How can a small protein grip a site that combines an exposed strand edge, a cluster of polar aromatic side chains and a loop bearing isoleucine and proline? Polar groups need hydrogen-bond partners when they lose their water, while nonpolar surfaces need a close-fitting cover. The site belongs to a Rieske domain-containing protein from Mytilus, and the design is an 85-residue minibinder. All structures and binding outcomes here are computed, and none comes from an experiment.

Target sequence: MEVFACKITDLEGDRKRLKIDNHDVIILRHKGIFYALDSFCYHAGGPLYKGDIEDIGSHSCIVCPWHRYKVTLQTGENFYQSIDPYNTKKAPVWTCGGVKQRTHQVIIKDEDIYLKLSPCSGDLDSDH

Starting binder: GPPKVVNVDPVRDIVYDVFDEYGIRPGQPYLFFRETGRRLRRKYPGLSLSALLFLLLVARNIAYEDFGVDFEDEDAKEFVRELAQ

Predicted starting complex, target first:
Amino acid sequence: MEVFACKITDLEGDRKRLKIDNHDVIILRHKGIFYALDSFCYHAGGPLYKGDIEDIGSHSCIVCPWHRYKVTLQTGENFYQSIDPYNTKKAPVWTCGGVKQRTHQVIIKDEDIYLKLSPCSGDLDSDH
Amino acid sequence: GPPKVVNVDPVRDIVYDVFDEYGIRPGQPYLFFRETGRRLRRKYPGLSLSALLFLLLVARNIAYEDFGVDFEDEDAKEFVRELAQ
């Protein structure tokens, strides 16, 4: 179920947005690792594919420009700060939530990028 | 119920909605805190007034970071004091 996506050299600024088999995906390279995610943010459909990349602790995230929701590149989990409004002396805690954004497996063959697409089954928030 | 942990992202959503709906400007701290506070109370029923104040201060920081509008903490405190009356 691997499909050819593009060549590595097709990436502009380490990214390339593509439509493949009815998936609209963003392919990213960050710190030498390739990632693929559905292009539109699970939260409100914002253009996640235009988002900045932020490294927070051990996580690399793409940040949706609409509401600043952060999605981990590796797993598609929402990554957010938690606060306890009843204990103001606690610092905010970075929390990795459940998987919300569909990701796809990236396979590099020489200079070619292939994707193993994860079917849109409706079980993730980004599927809606 | 027990104290709850709050995800900051929905608080940011509320701030963005208030800015979008009202076109919040720097001279409108009461409008900002009133409309943000109203939405926070709806989303998190049963917040104590001290917890509401804390979330309004988080919202004020978001307004500064994301919109460049620097409301004062005292404006949030004044709004909460008015609710207590």

Each round alters the working design, meaning the best sequence found so far.

## Round 1: positions 6 and 7

What follows from changing binder valine 6 to glutamine and asparagine 7 to serine? Predicted binding is weaker. In the binder's opening loop, Gln6 keeps the backbone hydrogen bond to target Ile83 but loses valine's contact with target Pro85, while Ser7 still rests against target Tyr80. The lost nonpolar contact may matter, but nearby contacts also shift, and neither substitution is tested alone.

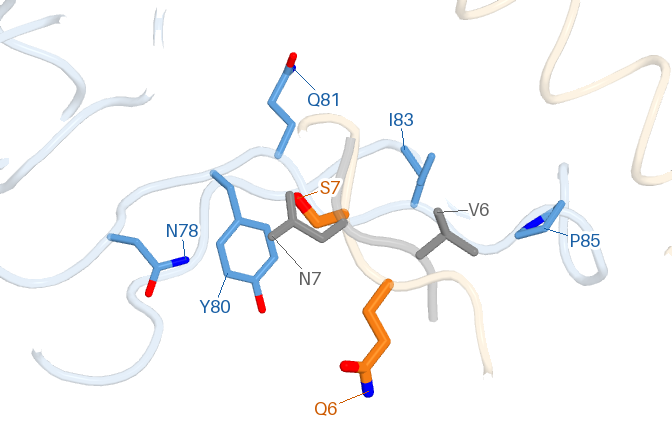
Valine 6 to glutamine and asparagine 7 to serine near target Tyr80, Ile83 and Pro85, with old side chains gray, new ones orange and target residues blue. Throughout, dashed lines are the polar contacts of just the one model drawn; some don't hold up in repeat predictions, and the text doesn't count them.

## Round 2: positions 12 and 54

How does the binder fare with arginine 12 to lysine and phenylalanine 54 to tryptophan? The calculation disfavors the pair. In helix 1, Lys12 trades arginine's packing against target Arg68 for a hydrogen bond to its backbone, and sits near the like charge of target Lys70. In helix 3, Trp54 keeps target Pro85 and Thr88 but loses Ile83. Either repulsion or poorer ring fit could be responsible.

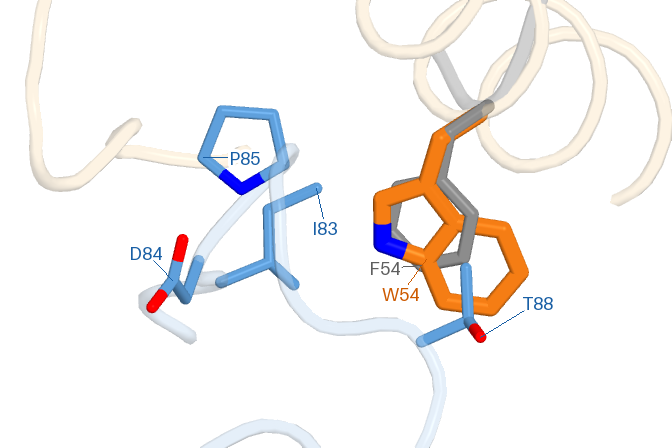
Phenylalanine 54 to tryptophan beside target Ile83, Pro85 and Thr88.

## Round 3: position 9

What does aspartate 9 to glutamate do in the binder's first helix? It makes predicted binding much weaker. Glu9 keeps aspartate's contact with target Tyr69, and also reaches target Tyr80 and hydrogen-bonds to target Asn78. These gains do not explain the result, and they show that added contacts need not improve a design.

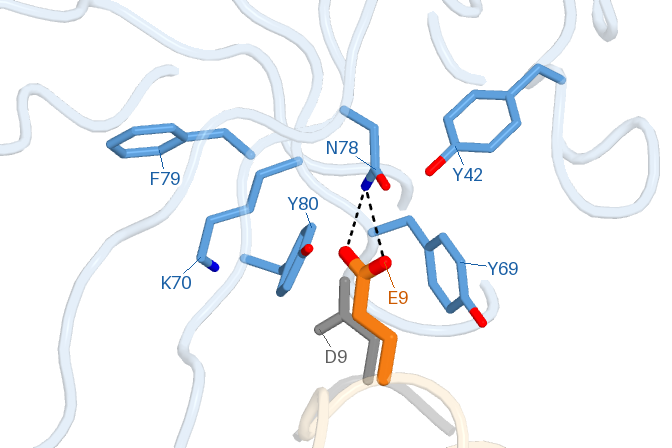
Aspartate 9 to glutamate among target Tyr69, Asn78 and Tyr80.

## Round 4: positions 5 and 51

What about binder valine 5 to threonine with alanine 51 to tyrosine? This variant is far inferior by the score, and it cannot be placed reliably on the target. Beforehand, binder Val5 touches target Ser82, and Ala51 in helix 3 lies against target Pro85 and Tyr86. A tyrosine ring may be too large for that methyl group's space, though the threonine could contribute.

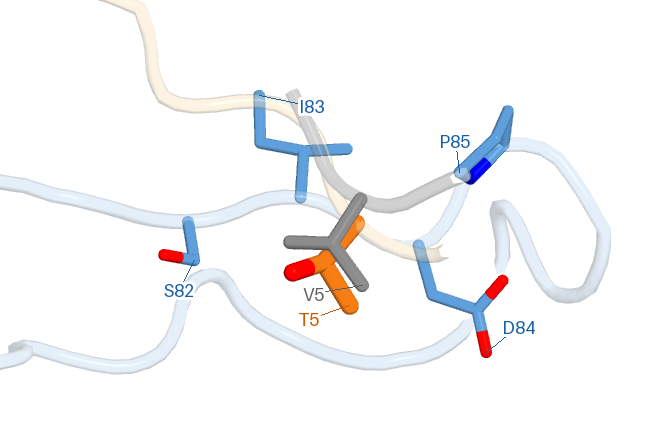
Valine 5 to threonine alongside target Ser82 through Pro85.

## Round 5: positions 7 and 54

Where do asparagine 7 to glycine and phenylalanine 54 to leucine leave the binder? They are strongly disfavored by the calculation, which gives no trustworthy bound arrangement. In the working design, Asn7 meets target Tyr80, and Phe54 spans target Ile83, Pro85 and Thr88. Glycine may loosen the binder's loop, and leucine may cover less of the target, but their effects cannot be separated.

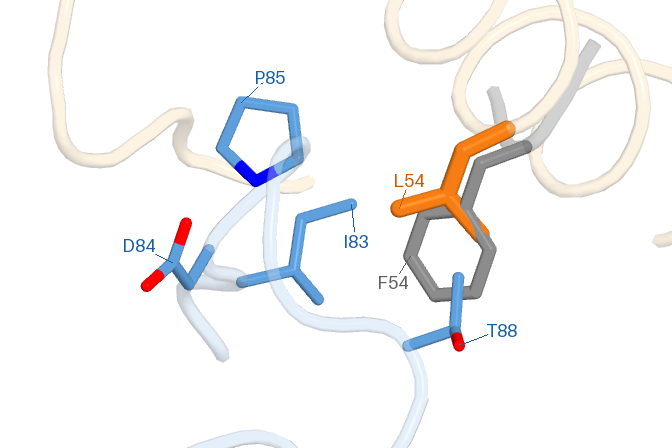
Phenylalanine 54 to leucine facing target Ile83, Pro85 and Thr88.

## Round 6: position 12

How does the binder respond to arginine 12 to proline? Predicted binding is far weaker, and the docking becomes uncertain. Proline lacks both the long side chain that lies along target Arg68 and the backbone amide hydrogen used within a helix, so it plausibly costs a contact and distorts helix 1.

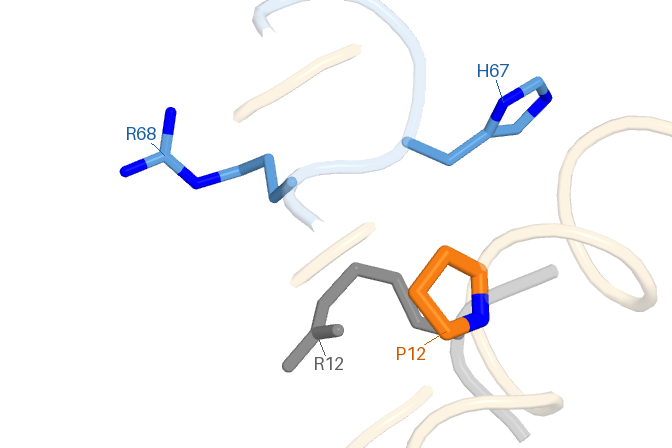
Arginine 12 to proline next to target His67 and Arg68.

## Round 7: position 8

What comes of binder valine 8 to lysine? The calculation favors it, and it enters the working design. At the start of helix 1, Lys8 preserves valine's backbone hydrogen bond with target Gln81 and its packing against target Gln81 and Ile83, then adds another hydrogen bond to that glutamine. Lysine's hydrocarbon stem apparently stands in for valine while its amine supplies a polar partner. Elsewhere, binder Val58 gains contact with target Ile83, and binder Val5 shifts from target Ser82 to Asp84.

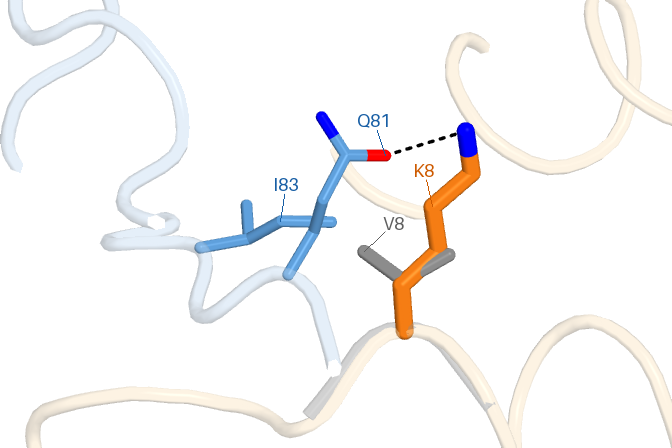
Valine 8 to lysine with target Gln81 and Ile83.

## Round 8: position 55

Does leucine 55 to glutamine alter the binder's standing? It becomes far inferior by the score, with no dependable model of the complex. Leu55 in helix 3 presses against target Pro85. That nonpolar ring offers an amide no hydrogen bonds, so burying glutamine there is probably costly.

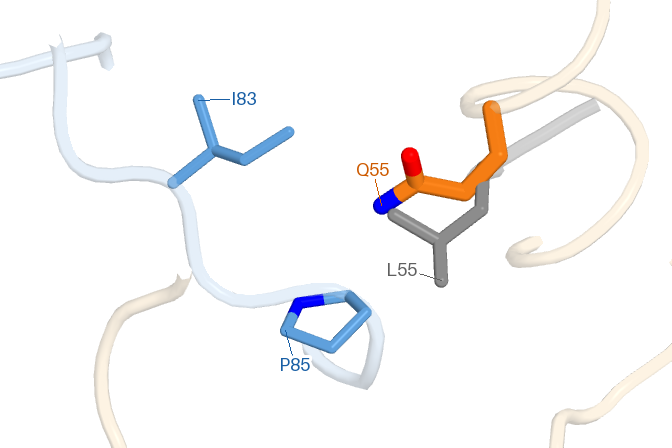
Leucine 55 to glutamine near target Ile83 and Pro85.

## Round 9: positions 5 and 55

What happens with binder valine 5 to serine and leucine 55 to isoleucine? Predicted binding is stronger, and both join Lys8 in the working design. Ser5 gives up valine's packing against target Asp84 and only grazes target Ser82, Ile83 and Pro85. Binder Ile55 maintains the contact with that proline, which binder Leu47 now also reaches. A snugger nonpolar cover is a reasonable explanation, although neither substitution can be credited alone.

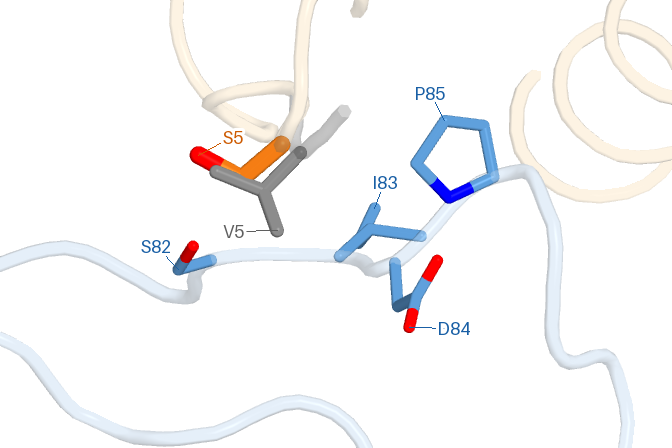
Valine 5 to serine alongside target Ser82 through Pro85.

## Round 10: position 13

How does aspartate 13 to histidine play out in the binder's first helix? It is disfavored by the calculation. Asp13 hydrogen-bonds to target His43 and Tyr69 and lies against the tyrosine. The new histidine bonds to and packs against target His43 and His67, leaving Tyr69 behind. This suggests that a compact acceptor bridging the original partners suits the site better.

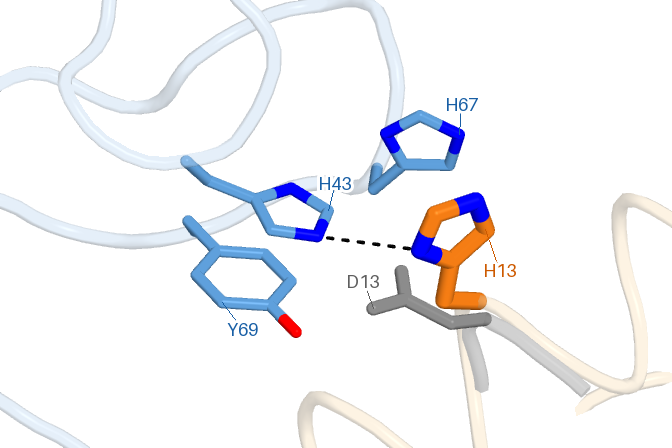
Aspartate 13 to histidine among target His43, His67 and Tyr69.

## Round 11: positions 4 and 9

What is the effect of binder lysine 4 to arginine with aspartate 9 to asparagine? The result is inferior by the score. Either loop residue at position 4 only brushes target Asp84 and Pro85, and binder Asn9 still meets target Tyr69. The contacts reveal no cause, though position 9 does lose its negative charge.

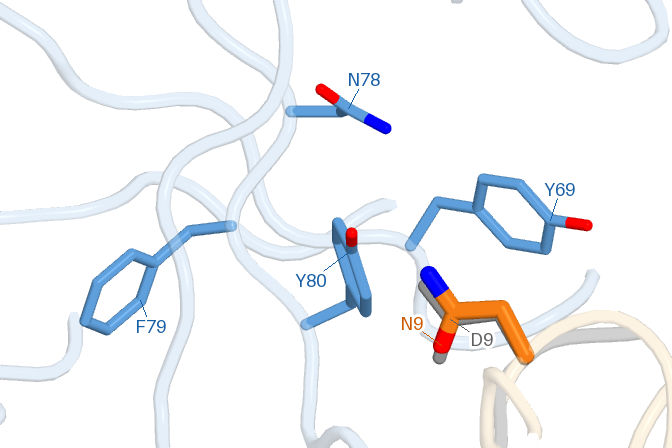
Aspartate 9 to asparagine near target Tyr69, Asn78 and Tyr80.

## Round 12: positions 16 and 51

How do binder tyrosine 16 to tryptophan and alanine 51 to aspartate perform together? Predicted binding is much weaker, and the binder's placement is unresolved. Tyr16 in helix 1 ordinarily leans on target His67, where tryptophan may fit poorly. Aspartate would bring a charge against target Pro85 and Tyr86. Like round 4, this fits a need for a small nonpolar residue at binder position 51 without isolating it.

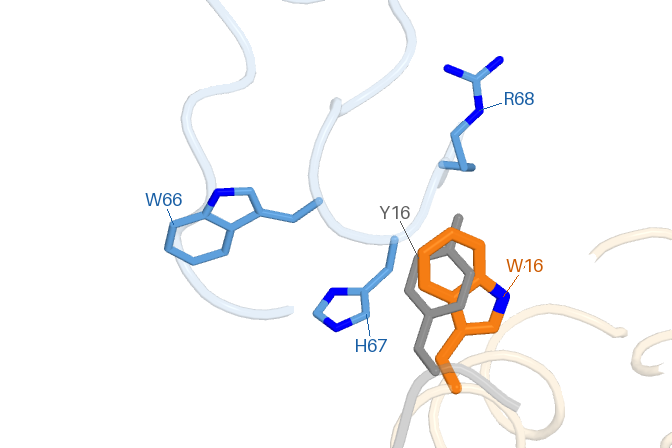
Tyrosine 16 to tryptophan beside target Trp66, His67 and Arg68.

## Round 13: position 9

What does binder aspartate 9 to asparagine do by itself? The calculation disfavors it, so this substitution could account for round 11. Contact with target Tyr69 persists, pointing to charge or hydrogen-bonding character as a possible cause. Since glutamate keeps the charge and is strongly disfavored, length seems to matter too.

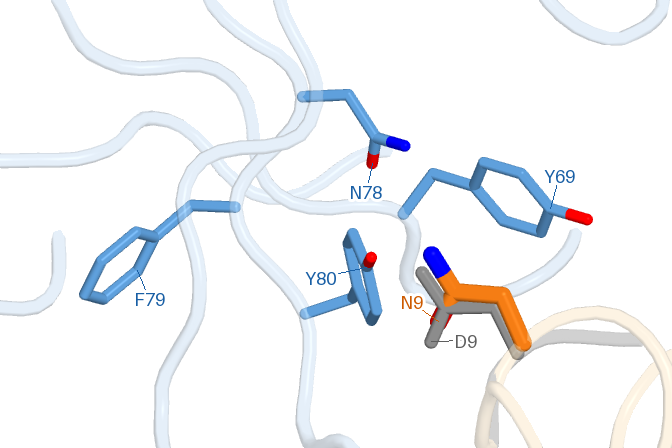
Aspartate 9 to asparagine with target Tyr69 and Asn78 through Tyr80.

## Round 14: position 47

And leucine 47 to alanine, in the binder loop before helix 3? Predicted binding is weaker. Leucine reaches target Pro85, whereas alanine makes no lasting contact with the target. A new backbone hydrogen bond from binder Pro3 to target Tyr86 apparently does not repay the lost nonpolar packing.

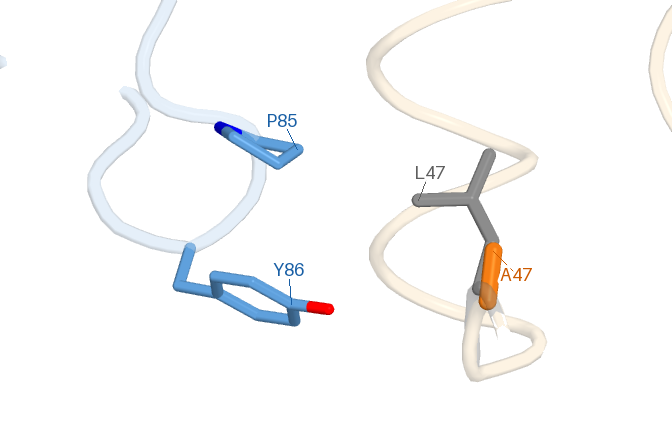
Leucine 47 to alanine near target Pro85 and Tyr86.

## Round 15: positions 4 and 48

What results from binder lysine 4 to arginine plus serine 48 to threonine? The variant is about level by the score and is not carried forward. Before and after, position 4 skims target Asp84 and Pro85, and position 48 skims target Tyr86. Conservative substitutions at such marginal loop contacts probably have little to act on.

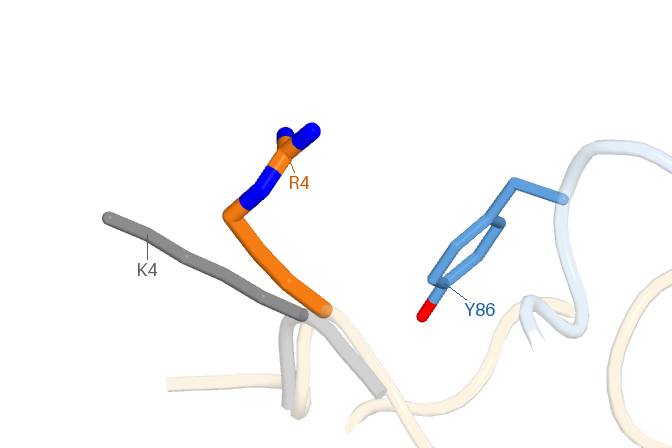
Lysine 4 to arginine with target Tyr86.

## Round 16: position 3

How does binder proline 3 to glutamine compare? Predicted binding is essentially unchanged, so the working design keeps proline. Both residues make only glancing contact with target Pro85 and Tyr86. A new backbone hydrogen bond between binder Gly46 and that tyrosine brings no evident advantage.

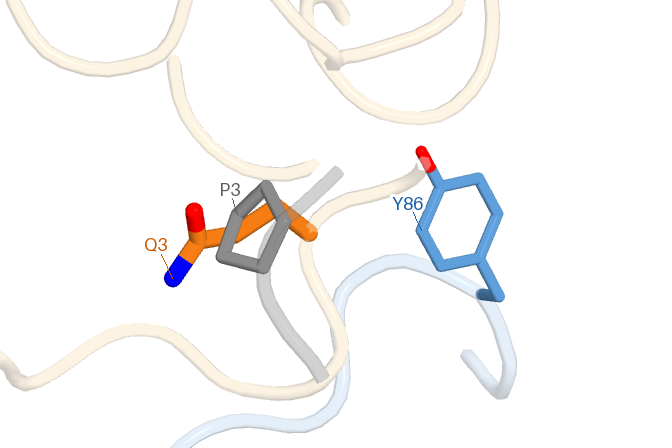
Proline 3 to glutamine with target Tyr86.

## What the target asks of a binder

The best design overall carries valine 5 to serine, valine 8 to lysine and leucine 55 to isoleucine. It is superior to the start by the score, and its interface is predicted with confidence.

Final binder: GPPKSVNKDPVRDIVYDVFDEYGIRPGQPYLFFRETGRRLRRKYPGLSLSALLFILLVARNIAYEDFGVDFEDEDAKEFVRELAQ

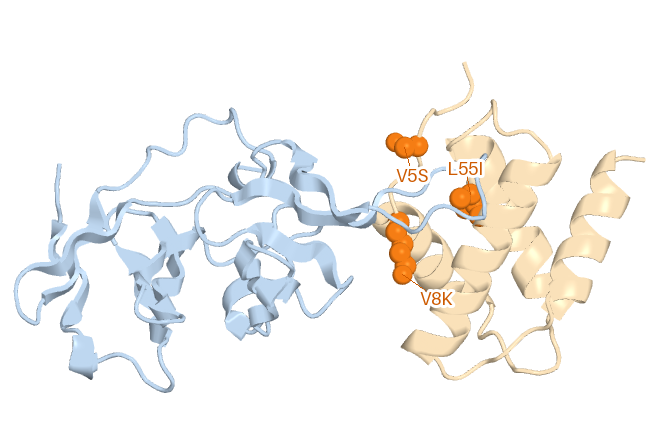
The whole final complex, with the target pale blue, the binder pale orange and side chains that differ from the start as orange spheres.

Along the target's strand edge and the loop that follows, the predictions favor backbone pairing of binder Val6 with target Ile83 and of binder Lys8 with target Gln81. Lysine suits position 8, apparently by combining packing with an extra hydrogen bond. Between them, binder Asn7 rests on target Tyr80.

Around target Ile83 and Pro85, they favor a nonpolar cover made of binder Leu47, Ala51, Phe54, Ile55 and Val58. The clearest evidence supports a side chain with leucine's reach at 47 and a hydrophobic one at 55. Support for alanine at 51, phenylalanine at 54 and serine at 5 comes only from paired substitutions.

Facing target His43 and His67 through Tyr69, they favor short carboxylates at binder positions 9 and 13, with Arg12 and Tyr16 retained alongside. Binder positions 3, 4 and 48 appear tolerant of the substitutions tried. The predictions argue against proline within helix 1, lengthening or neutralizing binder Asp9, and polar or shortened side chains in the cover over target Pro85.